User: The target is the HPF/RaiA family ribosome-associated protein from a Bacteroidales bacterium.

Target sequence: MEIKVQSIKFDADQKLLDFIDKKVGRIDKYYEDIVRTEVNLSLLADPQNKNVKIIVYIPGTEIIVEKNADTFEEAIVDCVGVLKGALVSAKEKRFK

Starting nanobody, numbered sequentially along the chain: EVQLVESGGGLVQAGGSLRLSCVASGILTDDSDMAWYRQPPGNERDWVATILGSVAGYADSVKGRFTVSRDNAKNTLYLQMNSLEPEDTATYYCWDDDDGIWGQGTLVTVSS

Advisor: Every structure described here, and every gain, loss or lack of change in binding, is a computed estimate and not a measurement.

User: What does the substitution A56->I do in the nanobody's CDR2?

Advisor: It is predicted to be harmless, with no real gain. Alanine only grazes the target's V77, and the larger isoleucine does no more. Elsewhere, the binder's Y37 gains a hydrogen bond to the backbone of target G81, while binder L52 loses contact with target V80 and binder Y58 loses its backbone hydrogen bond to target D78. The starting design stays.

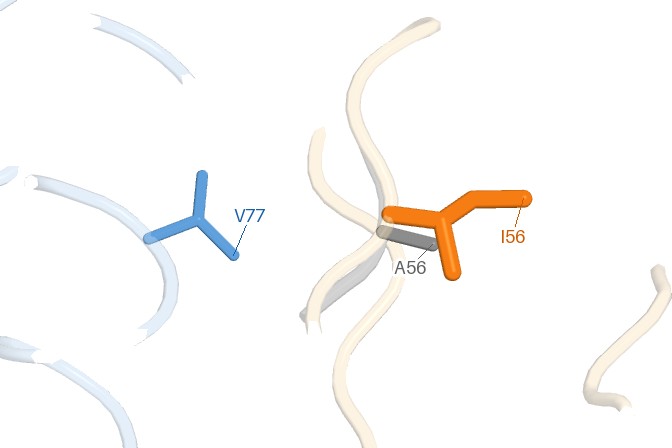
A56->I beside target V77, with the old side chain in gray, the new one in orange and target residues in blue. Dashes in these pictures mark polar contacts in a single prediction; the description keeps to bonds found in a majority of the models.

User: And D33->F, in CDR1?

Advisor: The modelled interaction gets weaker. The binder's D33 lies against the target's K23 and forms salt bridges with K23 and R26, on a positively charged helical surface. Phenylalanine has no charge to offer them, which probably explains the loss, although the variant gives no reliable pose to inspect. D33 stays.

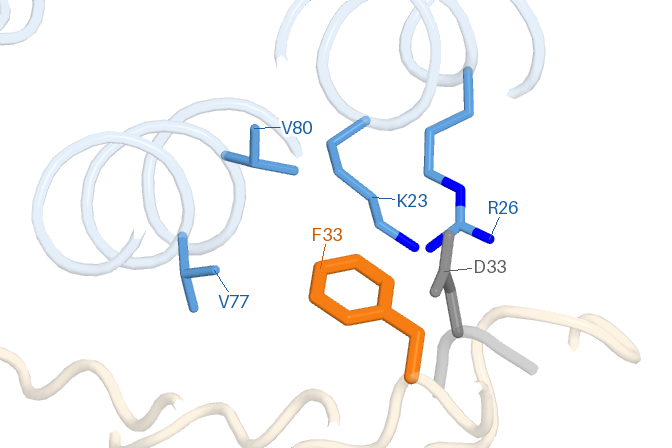
D33->F with target K23, R26, V77 and V80.

User: What happens with L52->Y, in CDR2?

Advisor: Computed binding goes up. Leucine rests against the target's K23, V77 and V80, whereas tyrosine lies against F19, K22 and K23. Its ring may suit the aromatic F19 and the hydrocarbon stems of the lysines. The binder also gains salt bridges, from D33 to target K84 and from D97 to target K29, so the benefit need not all be local. This becomes the best design so far.

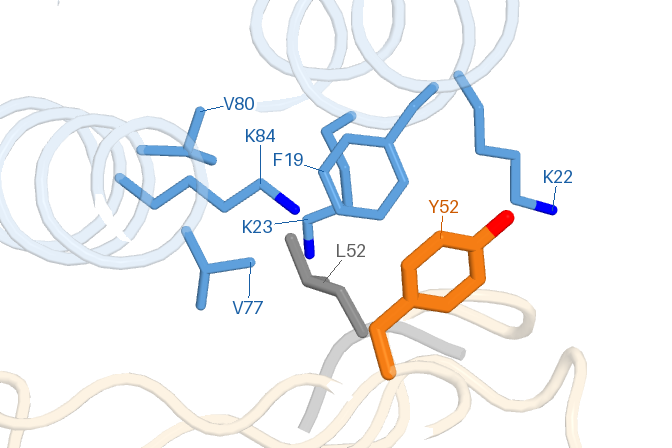
L52->Y among target F19, K22, K23, V77, V80 and K84.

User: How does Y52->R compare with that?

Advisor: It is predicted to diminish binding sharply. The tyrosine's fit against target F19, K22 and K23 is given up, and no dependable pose emerges for arginine. Placing a positive charge beside those lysines is the likely problem. Y52 is retained.

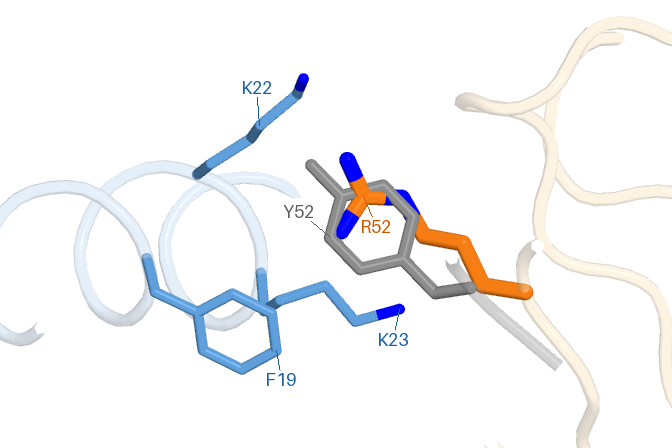
Y52->R next to target F19, K22 and K23.

User: Moving to CDR3, what about D98->P?

Advisor: Computed binding is essentially unchanged. The aspartate's salt bridge to target R26 disappears, and proline makes a backbone hydrogen bond to target K29. The binder's D97 loses its salt bridge to K29, while its Y37 gains a hydrogen bond to the backbone of target G81. The charge at 98 seems dispensable, but removing it brings no advantage, so D98 stays.

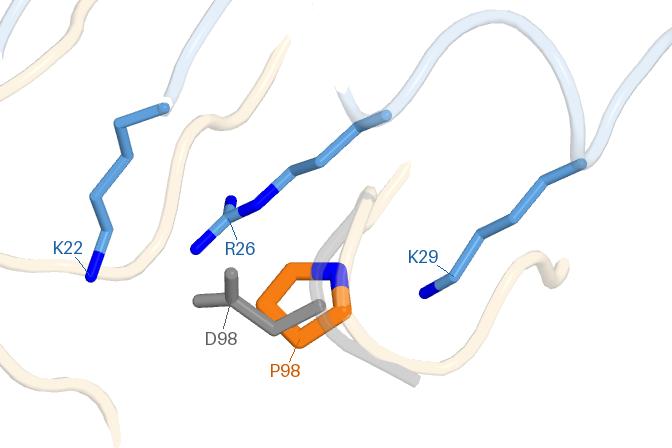
D98->P with target K22, R26 and K29.

User: What is the effect of Y58->N, in CDR2?

Advisor: The predicted effect is neutral. Both residues hydrogen-bond to target D78 through the binder's backbone, which does not require an aromatic side chain. A hydrogen bond from binder E44 to target S89 is lost without apparent cost. Y58 remains in the best design so far.

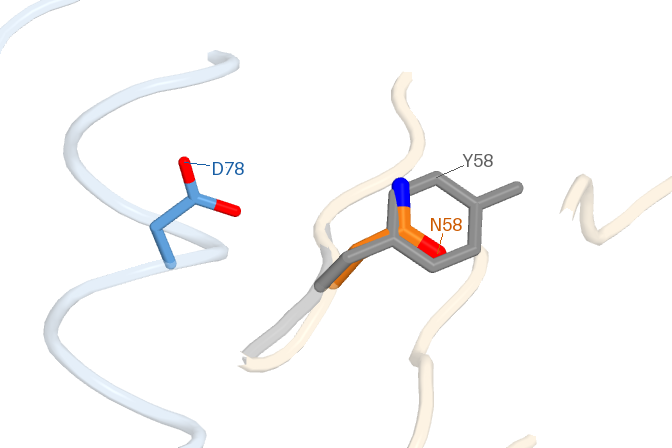
Y58->N beside target D78.

User: And the substitution D97->N, in CDR3?

Advisor: That is predicted to be harmful. The binder's D97 forms salt bridges with target R26, K29 and K84, a hydrogen bond with Y30, and backbone hydrogen bonds with R26 and K29. The asparagine variant cannot be placed with confidence. Since asparagine has nearly the same shape but is neutral, the negative charge is probably what matters. It is not adopted.

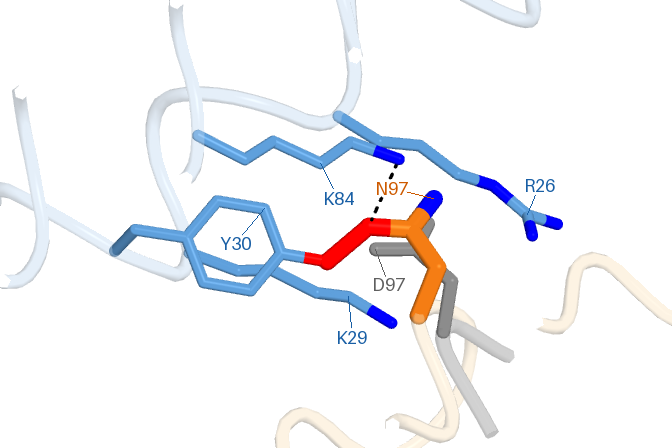
D97->N among target R26, K29, Y30 and K84.

User: The next round combines V55->N + D97->Q + D98->W. How does it fare?

Advisor: The modelled interaction gets much weaker, and the pose is too uncertain to read. In CDR2, V55 normally nestles against target F19, E73, E74 and V77, while D97 and D98 supply negative charge to the basic patch around target R26. Neutralizing 97 is a plausible contributor given the previous round, but the blame cannot be divided among simultaneous changes. None is carried forward.

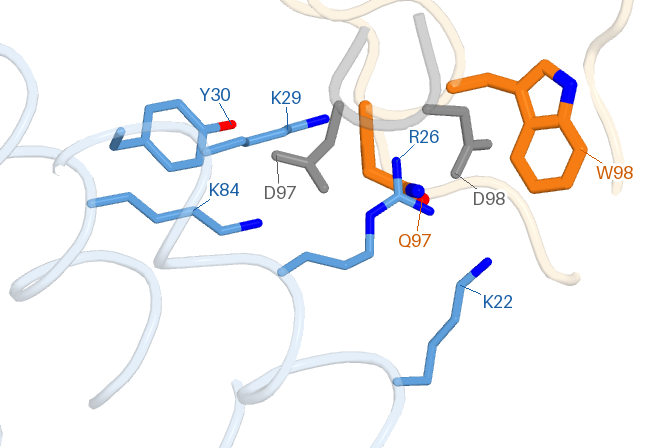
D97->Q + D98->W, laid onto the earlier design's pose, with target K22, R26, K29, Y30 and K84.

User: What does D97->R do on its own?

Advisor: Computed binding goes down steeply. No trustworthy pose is available, but the substitution puts a positive side chain where aspartate pairs with target R26, K29 and K84. Attraction presumably turns into repulsion, which would fit a larger loss than with neutral asparagine. D97 stays.

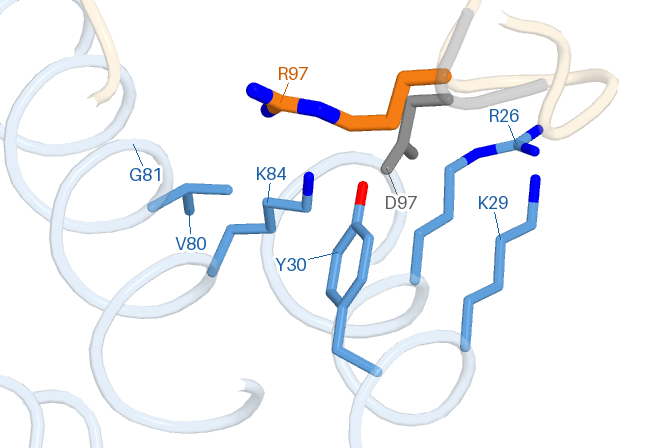
D97->R with target R26, K29, Y30, V80, G81 and K84.

User: Back in CDR2, what about Y52->T?

Advisor: This is predicted to be harmless. Threonine gives up the tyrosine's contacts with target F19 and K22, but still lies against K23 and adds a hydrogen bond to it. The binder's D97 loses its salt bridge to target K29. The new hydrogen bond may offset the reduced packing, so a ring is evidently not essential at 52. With no gain, Y52 is kept.

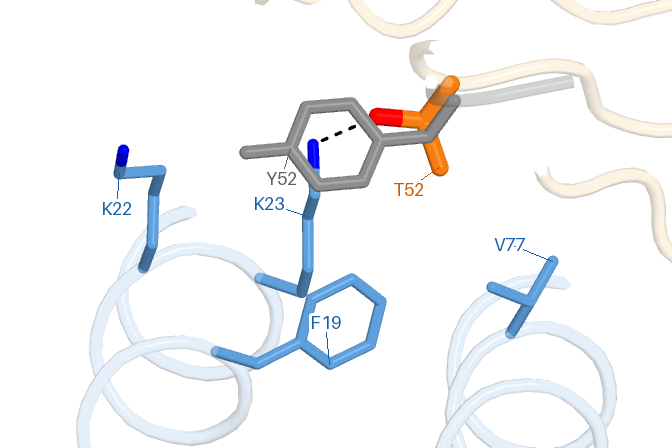
Y52->T with target F19, K22, K23 and V77.

User: How does D97->E turn out?

Advisor: It is predicted to boost binding. Glutamate keeps the salt bridges to target K29 and K84, the hydrogen bond to Y30 and the backbone hydrogen bond to K29. It lets go of R26 but now packs against K29 and Y30, so the extra methylene seems to improve the fit while preserving the charge.

The binder's framework residue Y37 also settles against target K84 and hydrogen-bonds to it. In exchange, binder D33 loses its salt bridge to K84, and binder E44 and W95 lose hydrogen bonds to target S89 and Y30, respectively. The best design so far now carries Y52 and E97.

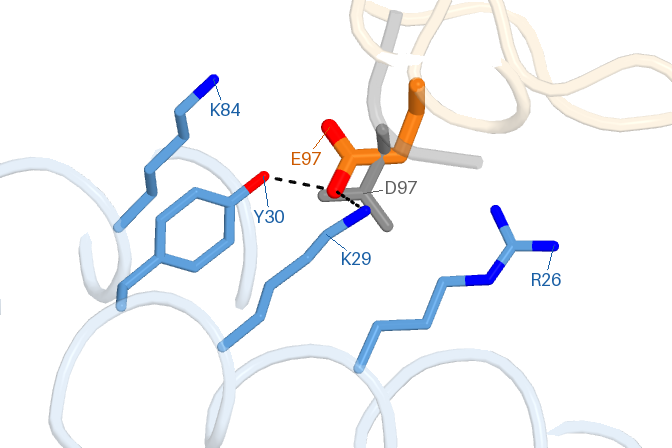
D97->E among target R26, K29, Y30 and K84.

User: What comes of D33->T + A56->L + Y58->D?

Advisor: The predicted effect is strongly negative, with no credible pose. The combination removes D33's salt bridges to target K23 and R26, enlarges a residue that only brushes target E74 and V77, and puts an acid near target D78. Either charge change could hurt, but this round cannot separate them or clear the leucine. The whole set is dropped.

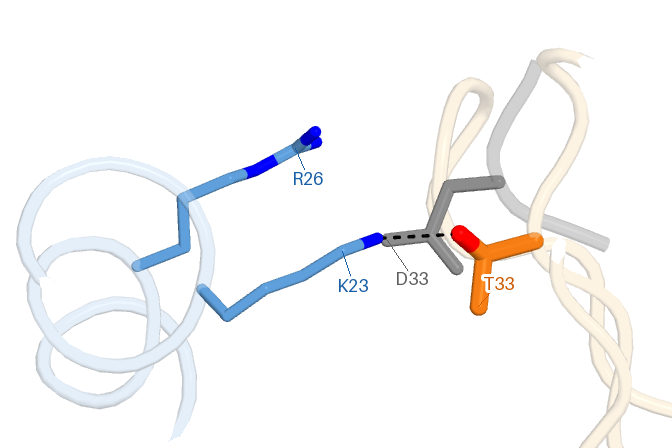
D33->T beside target K23 and R26.

User: And Y58->R alone?

Advisor: The modelled interaction gets stronger. Arginine shows the same backbone hydrogen bond to target D78 as tyrosine and no new contact, so the contacts do not explain the gain. A positive charge near the target's acidic E74 and D78 may help at longer range, but that is an inference. R58 joins the best design so far.

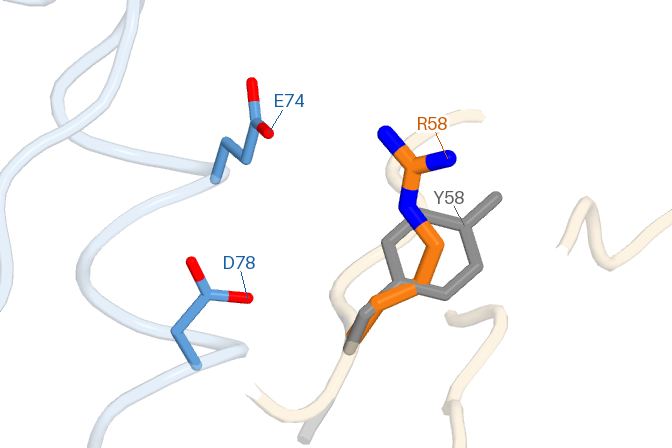
Y58->R near target E74 and D78.

User: What about the substitution Y52->M?

Advisor: Computed binding goes down a long way. Tyrosine in this design lies against target F19 and K23, while methionine leaves F19 and touches K23, V77 and V80, as the original leucine does. Binder D31 gains a salt bridge to target K22 and binder D33 packs against K23, but binder E97 no longer packs against target K29.

Losing F19 cannot be the whole explanation, because threonine loses it harmlessly. Tyrosine and threonine both carry a hydroxyl, which may suit this lysine-rich spot, though the size of the drop remains unexplained. Y52 stays.

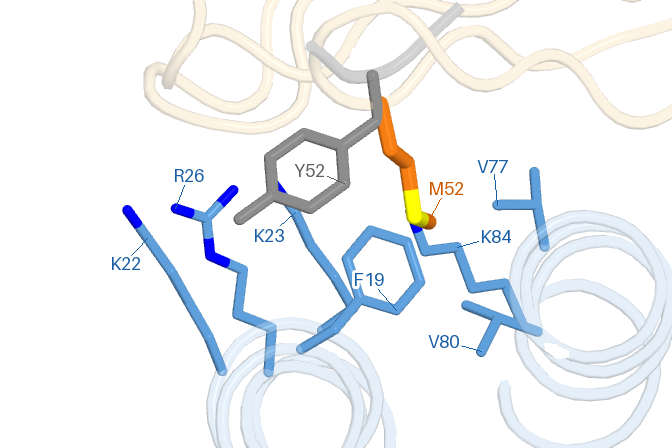
Y52->M with target F19, K22, K23, R26, V77, V80 and K84.

User: What does E97->R do in this background?

Advisor: It is predicted to be very harmful. Glutamate's salt bridges to target K29 and K84 vanish. Arginine keeps a hydrogen bond to Y30, packs against K23 and R26 and makes hydrogen bonds involving the backbone, but its charge sits close to those same positive residues. Binder D33 also loses its salt bridge to R26. Extra packing by binder W95 on target Y30 and K84 apparently cannot make up for the charge mismatch. E97 is kept.

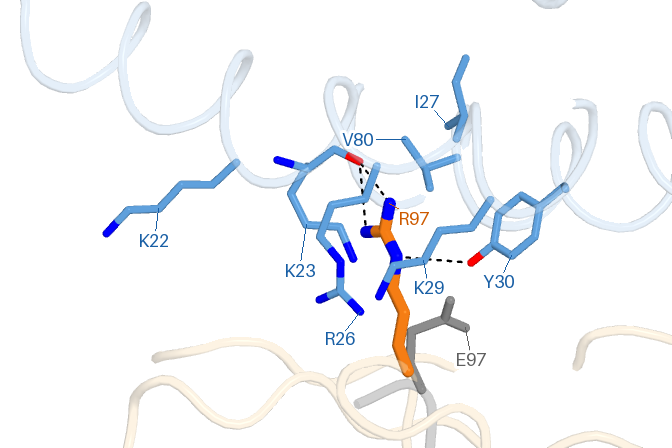
E97->R among target K22, K23, R26, I27, K29, Y30 and V80.

User: How about R58->H + D99->N + G100->E?

Advisor: Together they are predicted to be helpful. Histidine preserves the backbone hydrogen bond to target D78. In CDR3, neither aspartate nor asparagine at 99 makes a lasting contact with the target, and E100 just reaches target K29, where glycine has no steady contact. An acid near that lysine is chemically reasonable, but these faint changes do not account for the gain, and no single substitution can be credited. All three enter the best design so far.

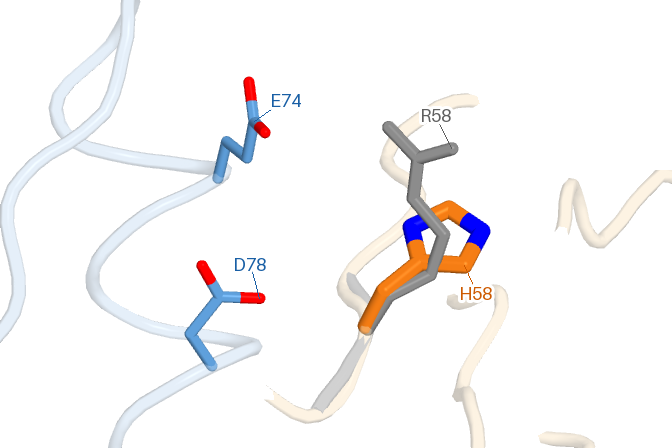
R58->H near target E74 and D78.

User: What happens with D33->N?

Advisor: The modelled interaction gets far weaker. Aspartate's salt bridges to target K23 and R26 give way to glancing contacts with K23, R26 and K84. With the shape almost unchanged, this points to the lost charge, in agreement with the phenylalanine result. D33 stays.

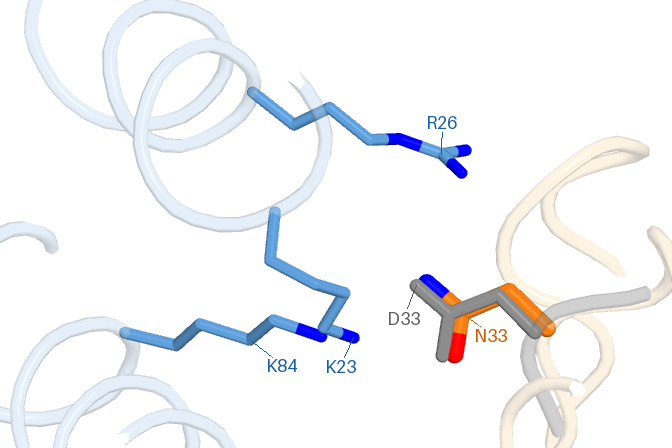
D33->N with target K23, R26 and K84.

User: And V55->T?

Advisor: Computed binding holds about level. Threonine has the same branched shape as valine and sits against the same target residues, F19, E73, E74 and V77. This partly polar site seems to accept a hydroxyl without rewarding it, so V55 is retained.

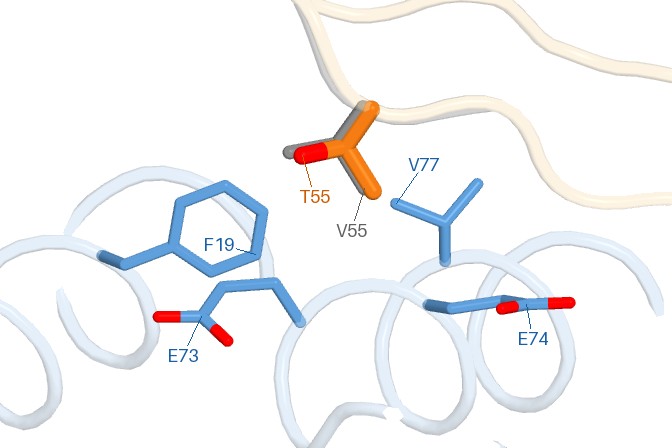
V55->T among target F19, E73, E74 and V77.

User: Which design comes out best overall?

Advisor: The one carrying L52->Y + Y58->H + D97->E + D99->N + G100->E. Its predicted binding is far stronger than that of the starting nanobody, and its interface is modelled with confidence.

Its sequence is: EVQLVESGGGLVQAGGSLRLSCVASGILTDDSDMAWYRQPPGNERDWVATIYGSVAGHADSVKGRFTVSRDNAKNTLYLQMNSLEPEDTATYYCWDEDNEIWGQGTLVTVSS

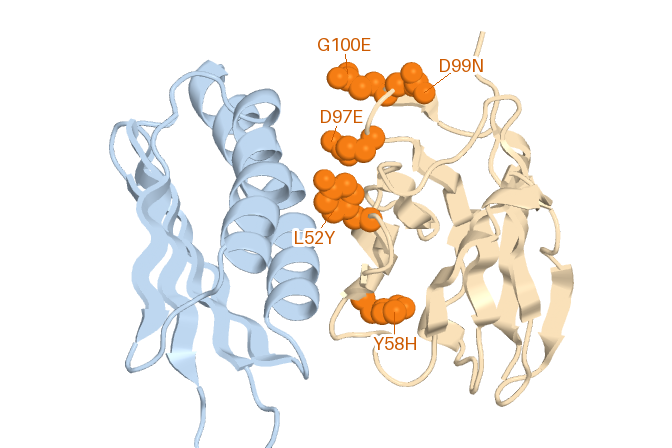
The whole final complex, with the target in pale blue, the binder in pale orange and the side chains that differ from the start as orange spheres.

User: So what does this target want from a binder?

Advisor: Above all, the predictions favor acidic side chains facing the target's basic helical surface. Binder position 33 wants aspartate for target K23 and R26. Position 97 wants an acid for target K29 and K84, with glutamate preferred, perhaps because it also packs against K29 and Y30. D98 pairs with target R26, but proline is tolerated there.

In CDR2, the predictions favor tyrosine at 52, against target F19 and K23, with threonine about as good where tested. A small branched residue, valine or threonine, suits 55. Position 58 binds target D78 through its backbone and accepts varied side chains: arginine improves on tyrosine, and histidine is supported only alongside N99 and E100.

Other binder residues complete the modelled interface, though none is varied here. T50 packs against target V77, W47 against D78 and G81, and Y37 against K84, while D60 and K63 form salt bridges with target K67 and D78, respectively.

The changes to avoid, on these predictions, are removing the negative charge at 33 or 97, placing arginine at 52 or 97, and using methionine at 52.